# Substitutions in an antibody Fv against a LuxR family regulator

Target, a LuxR family transcriptional regulator from Pseudomonadota: MKWLSSTLVAISLALAGPAYSEPIGHSGLIGKWAVDVSRLPIPAEVRPKSVSVTFAEAEGGRLFTRVEVVDPNGAVLYAESVAELNGTPVVVKGNLEADTAAVSMPAPGVLVMQLSRAGVPGSTRIYTVAADRKSMTETAANFGEDGRPVMRTHQFSRVQ

Starting Fv: VH: EVQLVESGGGLVQPGGSLRLSCAASGFTISNYYMTWVRQAPGKGLEWIGYILPNGDIAYYASWAKSRSTISRDTSKNTVYLQMGSLRAEDMAVYYCARLQVWVYVYIDAWGQGTTVTVSS VL: AIRMTQSPSSFSASTGDRVTITCQASESIGKDLSWYQQKPGKAPKLLIYYADRLRSGVPSRFSGSGSGTDFTLTISSLQPEDFATYYCAQGYGWYFPSIVFGGGTKVEIK

Co-folded model of the target and the binder:
């Protein structure tokens, strides 16, 4: 019974406290962000030509998120969603790994995104905008098969 | 129990084609990246390609790209490899495998393989 | 492109020996490295992921270490069932996962 263990971790409810009341545009998150794909440790035949993340304000104070990957052949893969900042799960449209996301913004410039696919937990992604608002760190977190924590970071630069 | 069972190997002629199947049990293939890896006699492991969990999108090693197709049938929980224009160098054991990808990438399950022999 | 170089390509050892196998990446790969064991006529099996995390059910005599470009698989006291070929592989995942194998290291009985 998963709900019993989830209720013992009431910390998630505290993280879903009052929504960030100012427009998302004041967070430093809004805009387009890209990674330098030439520095990724990926063989050339599967290395994407580009990877970008766009954050934009949607109606009702919701967040629009679009991840866009241009594959080695020029085809576009994407994931996009429109979500309230209160942790309510939404459908992720597109053809990347996740089909469900929930987001919250516990502080200006910090976005927490919980991902899953087909009811199976995926990674947690945390986006942290640097003080200069020109760079952003994505921290991906999950657990290995043995239950031990695993984490990875990627650096983005603002394009827009 | 996670199992992968490859089939469809055997003797093929040069210039011919292979069609391999990988039946999965103990998990749902549409939740994972599935990959094919081959091994020529006395040689190392050679990656062929993988198929994404949410569609019929697949990616291939550059040597395999022009003559290989990886596909699946989710209703049969089965992944396929088709490869044409076969040559003697394609003689190998072909393995189906499951990738873990969320943060780190590694193969956490392998089939026992199916052998393809190319006669000259 | 990432290339994985294993050394030695083969060697002979006796039961009870401490065995060390090296894997070198052509570029820094952090800890994105896994180790596989393959016995003759069998499929490979995963021993270690994330450079040093032992898979459940793998004996504790196996260990991995390293980061960046230089990685080591160690068998602290070689057992009869450990005579096999060992492969390292770089595995990178972020929207576009990839895997690149080393050439293998064959451990033969002396």
């Amino acid at each position: 019974m998963k709900w019993l263990s989830s209720t013992l971790v009431a910390i998630s409810l505290a993280l879903a406290g009052p929504a960030y009341s100012e427009p998302i545009g004041h967070s430093g998150l809004i805009g387009k962000w890209a990674v330098d794909v030439s520095r990724l440790p990926i063989p050339a035949e599967v290395r994407p030509k580009s990877v970008s993340v766009t954050f934009a304000e949607a109606e009702g104070g919701r967040l629009f998120t679009r991840v866009e990957v241009v594959d080695p052949n020029g085809a576009v893969l994407y994931a996009e969603s429109v979500a309230e900042l209160n942790g309510t799960p939404v459908v992720v449209k597109g053809n990347l790994e996740a089909d469900t996301a929930a987001v919250s913004m516990p502080a200006p410039g910090v976005l927490v995104m919980q991902l899953s696919r087909a009811g199976v937990p995926g990674s947690t992604r945390i986006y942290t905008v640097a003080a200069d608002r020109k760079s952003m760190t994505e921290t991906a977190a999950n657990f290995g098969e043995d239950g031990r924590p695993v984490m990875r970071t990627h650096q983005f630069s603002r394009v827009q | 129990e996670v199992q992968l069972v490859e089939s469809g190997g055997g003797l093929v002629q040069p210039g011919g084609s292979l069609r391999l199947s990988c039946a999965a049990s103990g998990f749902t293939i549409s939740n994972y990246y599935m990959t094919w890896v081959r091994q020529a006699p006395g040689k190392g492991l050679e990656w062929i390609g993988y198929i994404l969990p949410n569609g019929d999108i697949a990616y291939y090693a550059s040597w395999a790209k022009s003559r290989s197709t990886i596909s699946r049938d989710t209703s049969k929980n089965t992944v396929y490899l088709q490869m044409g224009s076969l040559r003697a160098e394609d003689m190998a054991v072909y393995y189906c495998a499951r990738l873990q990808v969320w943060v780190y990438v590694y193969i956490d399950a392998w089939g026992q393989g199916t052998t393809v022999t190319v006669s000259s | 492109a990432i290339r994985m170089t294993q050394s030695p390509s083969s060697f002979s050892a006796s039961t009870g020996d401490r065995v060390t196998i090296t894997c070198q990446a052509s570029e820094s790969i952090g800890k994105d490295l896994s180790w596989y064991q393959q016995k003759p006529g069998k499929a490979p099996k995963l021993l270690i992921y994330y450079a040093d995390r032992l898979r459940s059910g793998v004996p504790s005599r196996f260990s991995g270490s390293g980061s960046g470009t230089d990685f080591t698989l160690t068998i602290s006291s070689l057992q009869p069932e450990d005579f096999a070929t060992y492969y390292c592989a770089q595995g990178y995942g972020w929207y576009f996962p990839s895997i690149v194998f080393g050439g293998g290291t064959k451990v033969e009985i002396k």

The site combines a hydrophobic patch (V35, V51, V67, V69), neighbouring loops, and a polar stretch that includes R117, S123, R125, N142 and R152. Binder residues are marked VH or VL and numbered sequentially along each chain; unmarked residues are the target's. Every structure and outcome here is computed, and none is measured. Each trial modifies the working design, the best so far, and is compared with it. Only improvements are carried forward.

Trial 1. VH P53D / VL W94S. The proline rests against R117. The tryptophan contacts V35, L40, V51 and F156 and hydrogen-bonds to E138 and H154. The variant is predicted to bind much more weakly. No reliable pose emerges. Losing the large indole is a plausible cause, though the aspartate may contribute.

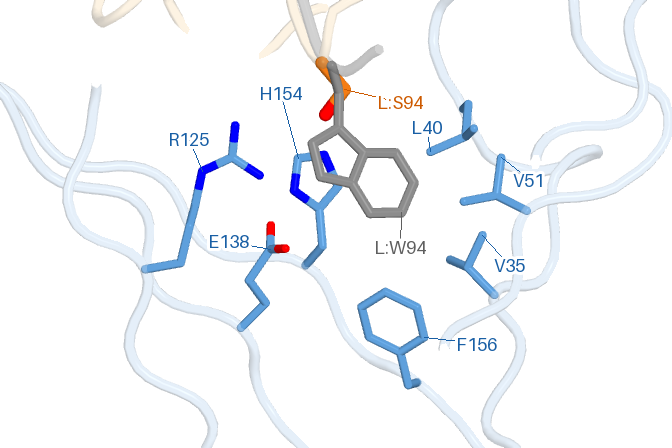
VL W94S, laid onto the earlier design's pose near V35, V51, E138 and H154, with the old side chain gray, the new one orange and the target blue. Dashes in these pictures mark polar contacts in a single prediction; the text counts only contacts that most of the models share.

Trial 2. VL Y92N/F96Y. VL Y92 lies against P41, I42 and R152 and hydrogen-bonds to H154, while VL F96 sits among V46, P48, V69, D71, P72 and L77. Predicted binding is reduced. The new tyrosine keeps most of the phenylalanine's neighbours, but the asparagine retains only I42, making it the likelier cause.

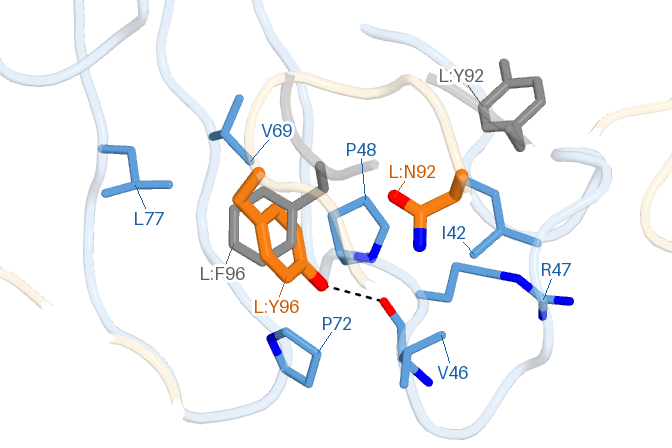
VL Y92N/F96Y with I42, V46, P48 and L77.

Trial 3. VL F96V alone replaces the ring that sits among V46, P48, V69 and L77. Predicted binding is essentially unchanged. Valine only grazes V46, V69 and L77, so the ring appears dispensable despite its broad contact.

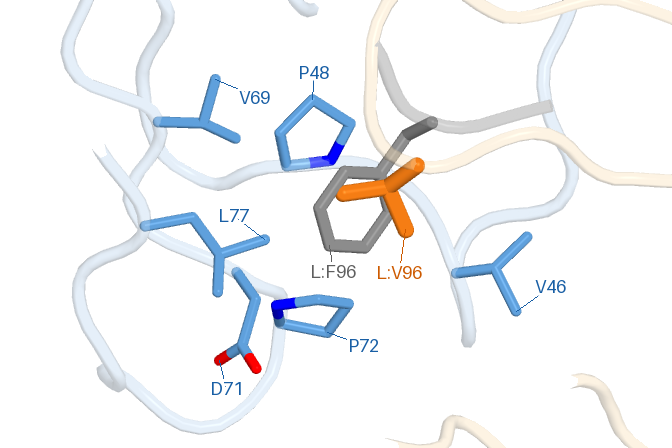
VL F96V with V46, P48, V69 and L77.

Trial 4. VH V103G / VL Y95F. The valine touches N142 and V150, and its backbone bonds to R152. The tyrosine meets V51, V67, V69, L96 and E97 and hydrogen-bonds to R125 and E138. The prediction hardly moves. Glycine keeps the backbone bond and phenylalanine the hydrophobic contacts, suggesting that the hydroxyl adds little.

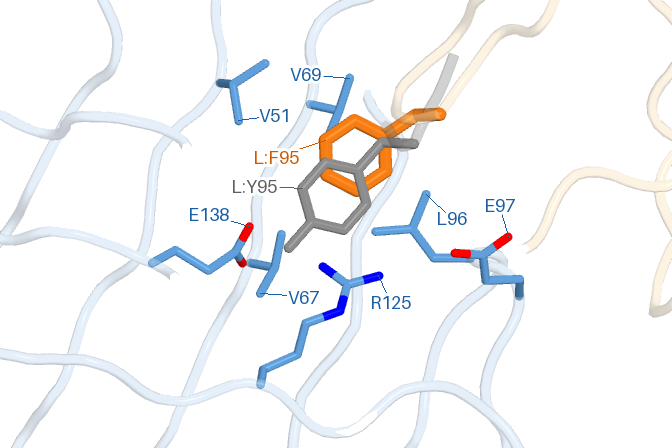
VL Y95F with V51, V67, R125 and E138.

Trial 5. VH Y106W / VL F96H. The tyrosine packs against and hydrogen-bonds to E145; the phenylalanine lies by V46, P48 and P72. Predicted binding stays about level. Tryptophan preserves both interactions with E145, and histidine touches P72 and bonds to the V46 backbone. VL position 96 again looks permissive.

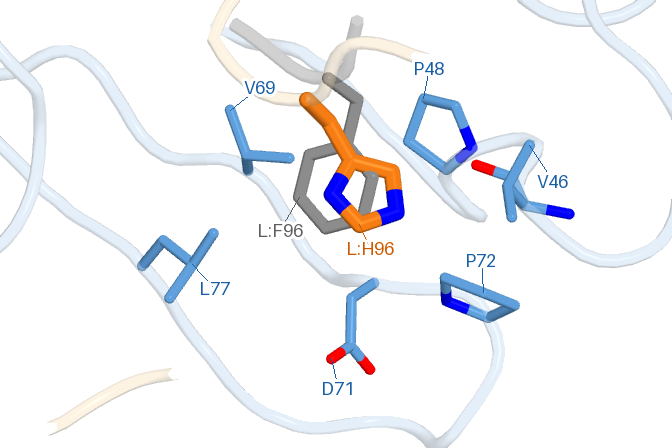
VL F96H with V46, P48 and P72.

Trial 6. VH S30L/I57V. The serine just reaches R117, and the isoleucine contacts L77 and N95. The variant is predicted to bind about as well as the working design. Valine keeps L77, while VH L30 meets A118 and bonds to R117 through its backbone. Small gains and losses may cancel.

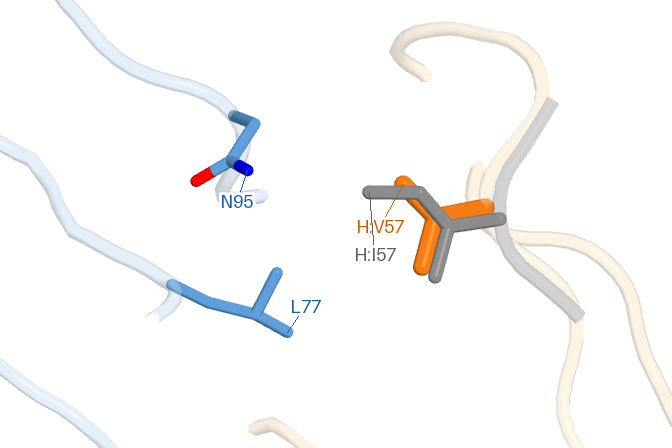
VH I57V with L77 and N95.

Trial 7. VH L52F / VL G30E. The leucine brushes N95, and the glycine has no lasting contact. Predicted binding is improved, and both substitutions enter the working design. Phenylalanine reaches L77, and glutamate brings a negative charge near R152, though with only marginal contact. Either added hydrophobic packing or charge complementarity could explain the gain.

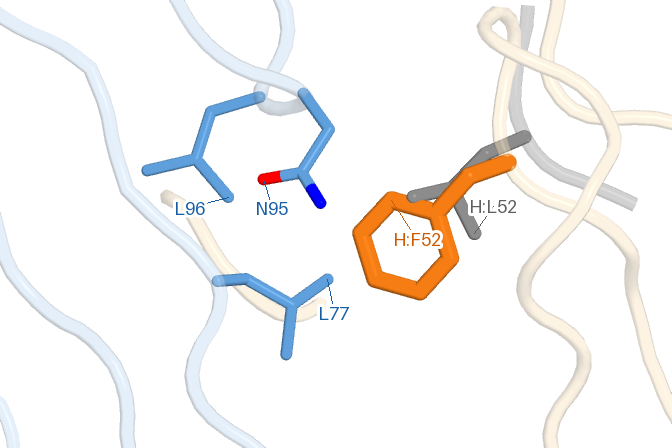
VH L52F with L77, N95 and L96.

Trial 8. VL D32S/Y92W. The aspartate forms a salt bridge with R152; the tyrosine contacts P41 and I42 and hydrogen-bonds to H154. This pair is predicted to bind more weakly. Serine makes no stable contact, and tryptophan packs against P41, I42 and R152 without the H154 bond. Either lost polar interaction could be responsible.

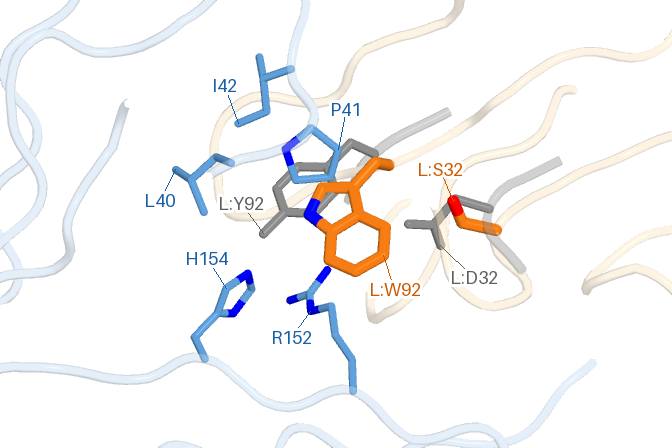
VL D32S/Y92W with P41, I42, R152 and H154.

Trial 9. VH Y33W/V103Y. The tyrosine skims E97, and the valine touches N142 and V150. There is no clear change in predicted binding. The new tryptophan still only skims E97. VH Y103 hydrogen-bonds to S123 and R125, but VH W102 loses E97, A98 and L115, which may offset those bonds.

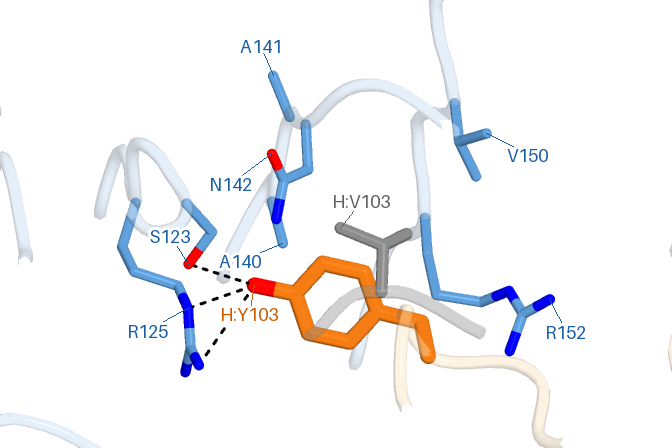
VH V103Y with S123, R125, A140 and R152.

Trial 10. VH P53W replaces the proline that rests against R117. The variant is predicted to bind more tightly and becomes the working design. The indole spreads over E97, A98, D99, R117 and A118 and hydrogen-bonds to the L96 backbone, probably covering surface that proline cannot reach. VH Y33 and the VH V101 backbone also engage R117, and VL E30 now forms a salt bridge with R152.

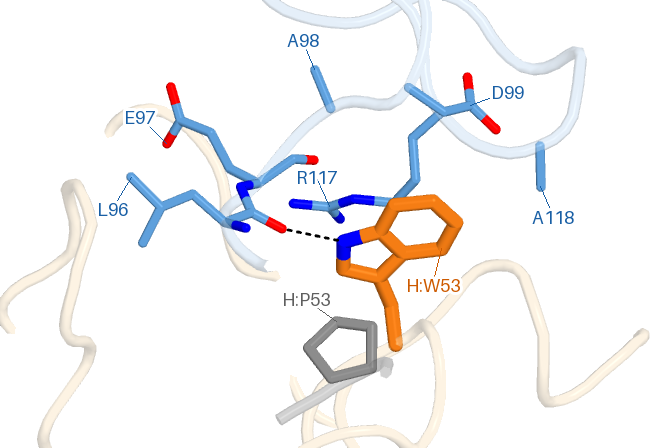
VH P53W with L96, E97, D99 and R117.

Trial 11. VH V103G / VL D32G. The valine contacts A140, N142 and V150, and both residues bond to R152, the valine by its backbone and the aspartate by a salt bridge. Predicted binding is sharply reduced. Neither glycine holds onto the target. VH V103G is tolerated on the earlier design in trial 4, which points to the lost aspartate or to losing both links to R152 together.

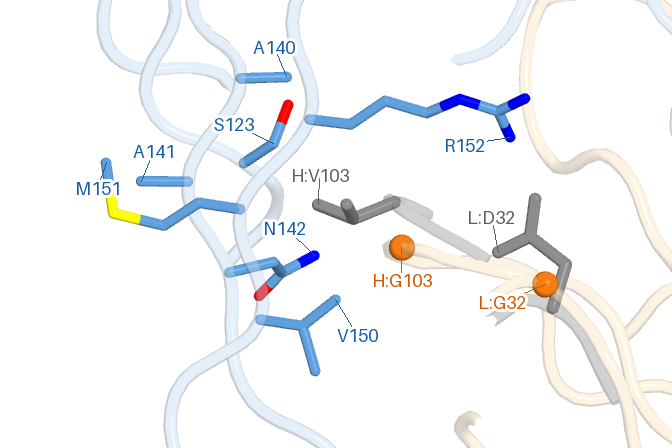
VH V103G and VL D32G with N142, V150 and R152.

Trial 12. VH S30Q / VL R53S. The serine grazes A118. The arginine pairs with D146 and bonds to the R148 and P149 backbones, but sits close to the positive charge of R148. Predicted binding is about the same. Glutamine adds no contact, while VL S53 hydrogen-bonds to R148 and VL D52 gains a salt bridge there. These gains and reduced repulsion may balance the lost bonds.

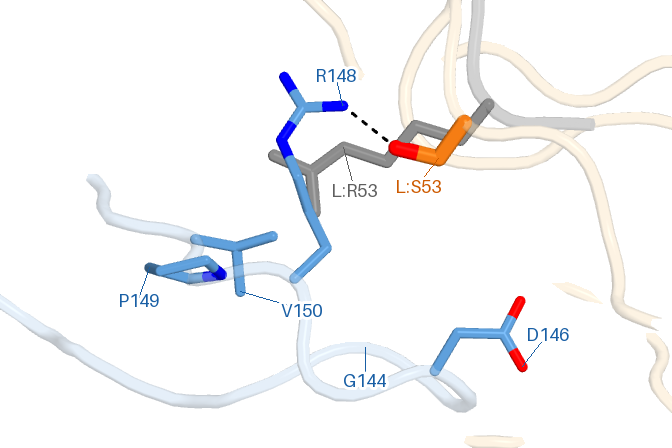
VL R53S with D146, R148 and P149.

Trial 13. VL W94Y/Y95F. The tryptophan contacts V35, V51, H154 and F156 and bonds to E138; the tyrosine touches V67, L96 and E97. The result is predicted to bind far more weakly. VL Y94 keeps only V51 and H154, and VL F95 meets V51 and V69. Since VL Y95F is tolerated in trial 4, the likelier explanation is that a smaller ring cannot fill the tryptophan's place.

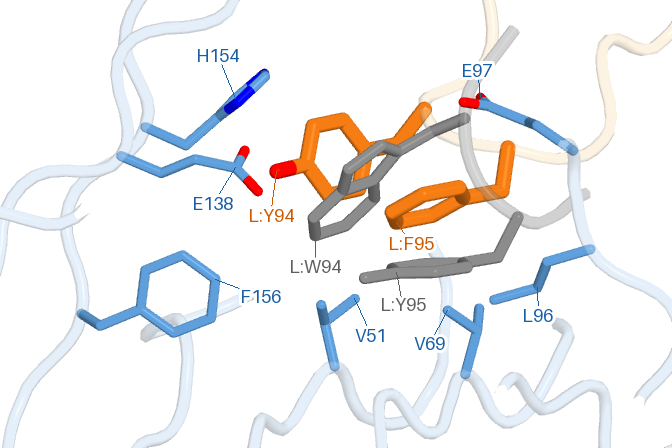
VL W94Y/Y95F with V51, E138, H154 and F156, the old binder laid onto the new pose.

Trial 14. VL Q90D/S98P. The glutamine hydrogen-bonds to the P41 backbone, and the serine lies against P43. Predicted binding falls steeply. The shorter aspartate makes no stable contact, and proline meets V46 instead of P43. Several VH contacts, including two with R117, also disappear, so altered CDR-L3 geometry may disturb the wider fit.

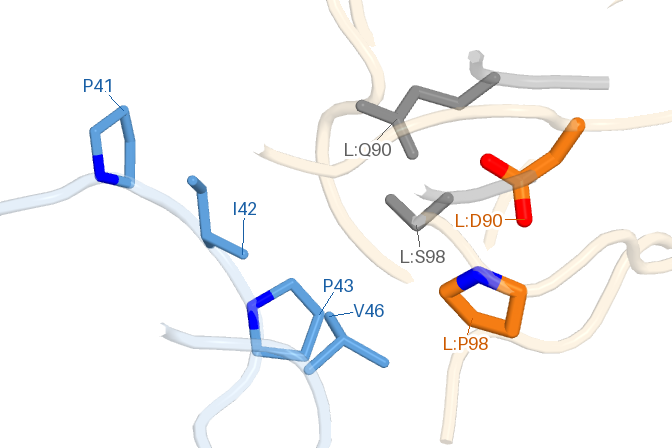
VL Q90D/S98P with P41, P43 and V46.

Trial 15. VH I57T / VL S98D. The isoleucine packs against L77 and the serine against P43. Predicted binding is greatly reduced. Threonine only brushes L77 and N95, and aspartate sits against nonpolar V46. The same two R117 contacts vanish as in trial 14, hinting that VL position 98 is sensitive, although a polar threonine beside L77 may also hurt.

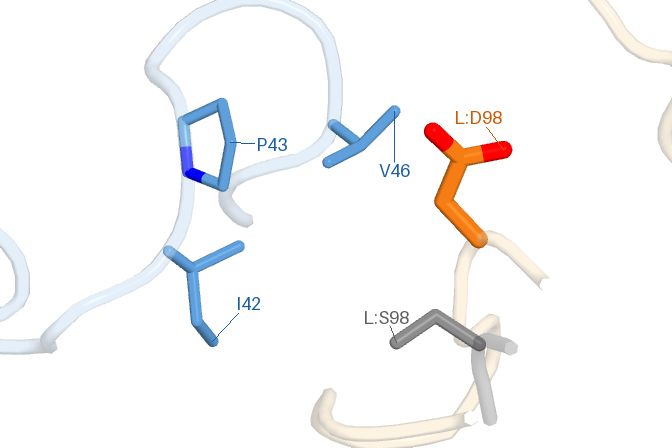
VL S98D with I42, P43 and V46.

Trial 16. VH V103N/Y104T. The valine contacts A140, N142 and V150, and the tyrosine also rests on V150. The variant is predicted to bind more tightly, and both substitutions are kept. Asparagine hydrogen-bonds to S123, R125 and N142 and preserves the backbone bond to R152, while threonine still touches V150. A compact amide may suit this polar spot better than the bulky tyrosine of trial 9, though the threonine's share is unknown.

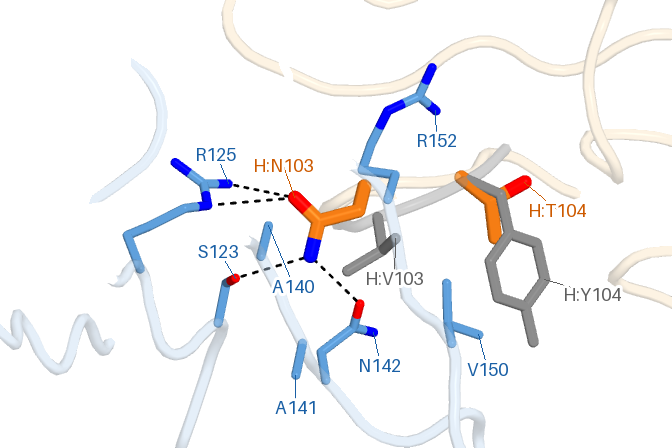
VH V103N/Y104T with S123, R125, N142 and V150.

Trial 17. VH Y33S/Y50P. VH Y33 packs against R117, and VH Y50 just touches V46. Weaker binding is predicted. Neither replacement makes lasting contact, and the VH V101 backbone loses its bond to R117. The cause could be lost aromatic packing on the arginine, or a proline that distorts the base of CDR-H2.

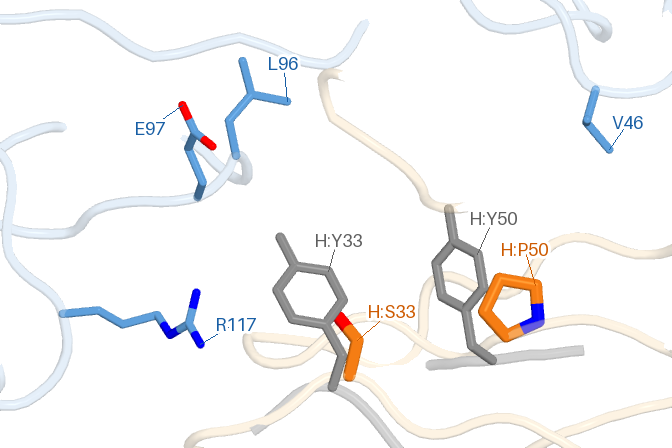
VH Y33S/Y50P with V46, E97 and R117.

The best design comes from trial 16 and carries VH L52F/P53W/V103N/Y104T and VL G30E. Its interface is modelled with confidence, and it is predicted to bind much more tightly than the starting Fv.

Final Fv: VH: EVQLVESGGGLVQPGGSLRLSCAASGFTISNYYMTWVRQAPGKGLEWIGYIFWNGDIAYYASWAKSRSTISRDTSKNTVYLQMGSLRAEDMAVYYCARLQVWNTVYIDAWGQGTTVTVSS VL: AIRMTQSPSSFSASTGDRVTITCQASESIEKDLSWYQQKPGKAPKLLIYYADRLRSGVPSRFSGSGSGTDFTLTISSLQPEDFATYYCAQGYGWYFPSIVFGGGTKVEIK

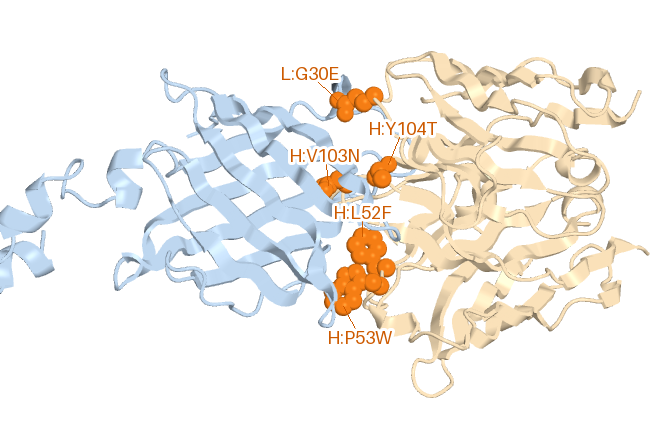
The final complex, with the target pale blue, the binder pale orange and side chains that differ from the start as orange spheres.

For this target, the predictions favor tryptophan at VL 94, against V35, V51 and F156, and another at VH 53, across E97 to D99 and R117. The second is the only gain traced to a single substitution. They also favor acidic residues at VL 30 and 32 facing R152, tyrosine at VL 92 beside H154, and a compact polar side chain at VH 103, with asparagine paired with VH T104. Aromatics at VH 33 and 52 and an aliphatic residue at VH 57 appear to suit the region around R117 and L77.

VL 96, VL 53 and VH 30 tolerate varied side chains, and the VL Y95 hydroxyl seems optional. The predictions argue against shrinking VL W94, removing the charge of VL D32, or replacing VL Y92, VL Q90 or VL S98, and against proline at VH 50. Each of these cautions rests on paired substitutions, so the individual costs remain uncertain.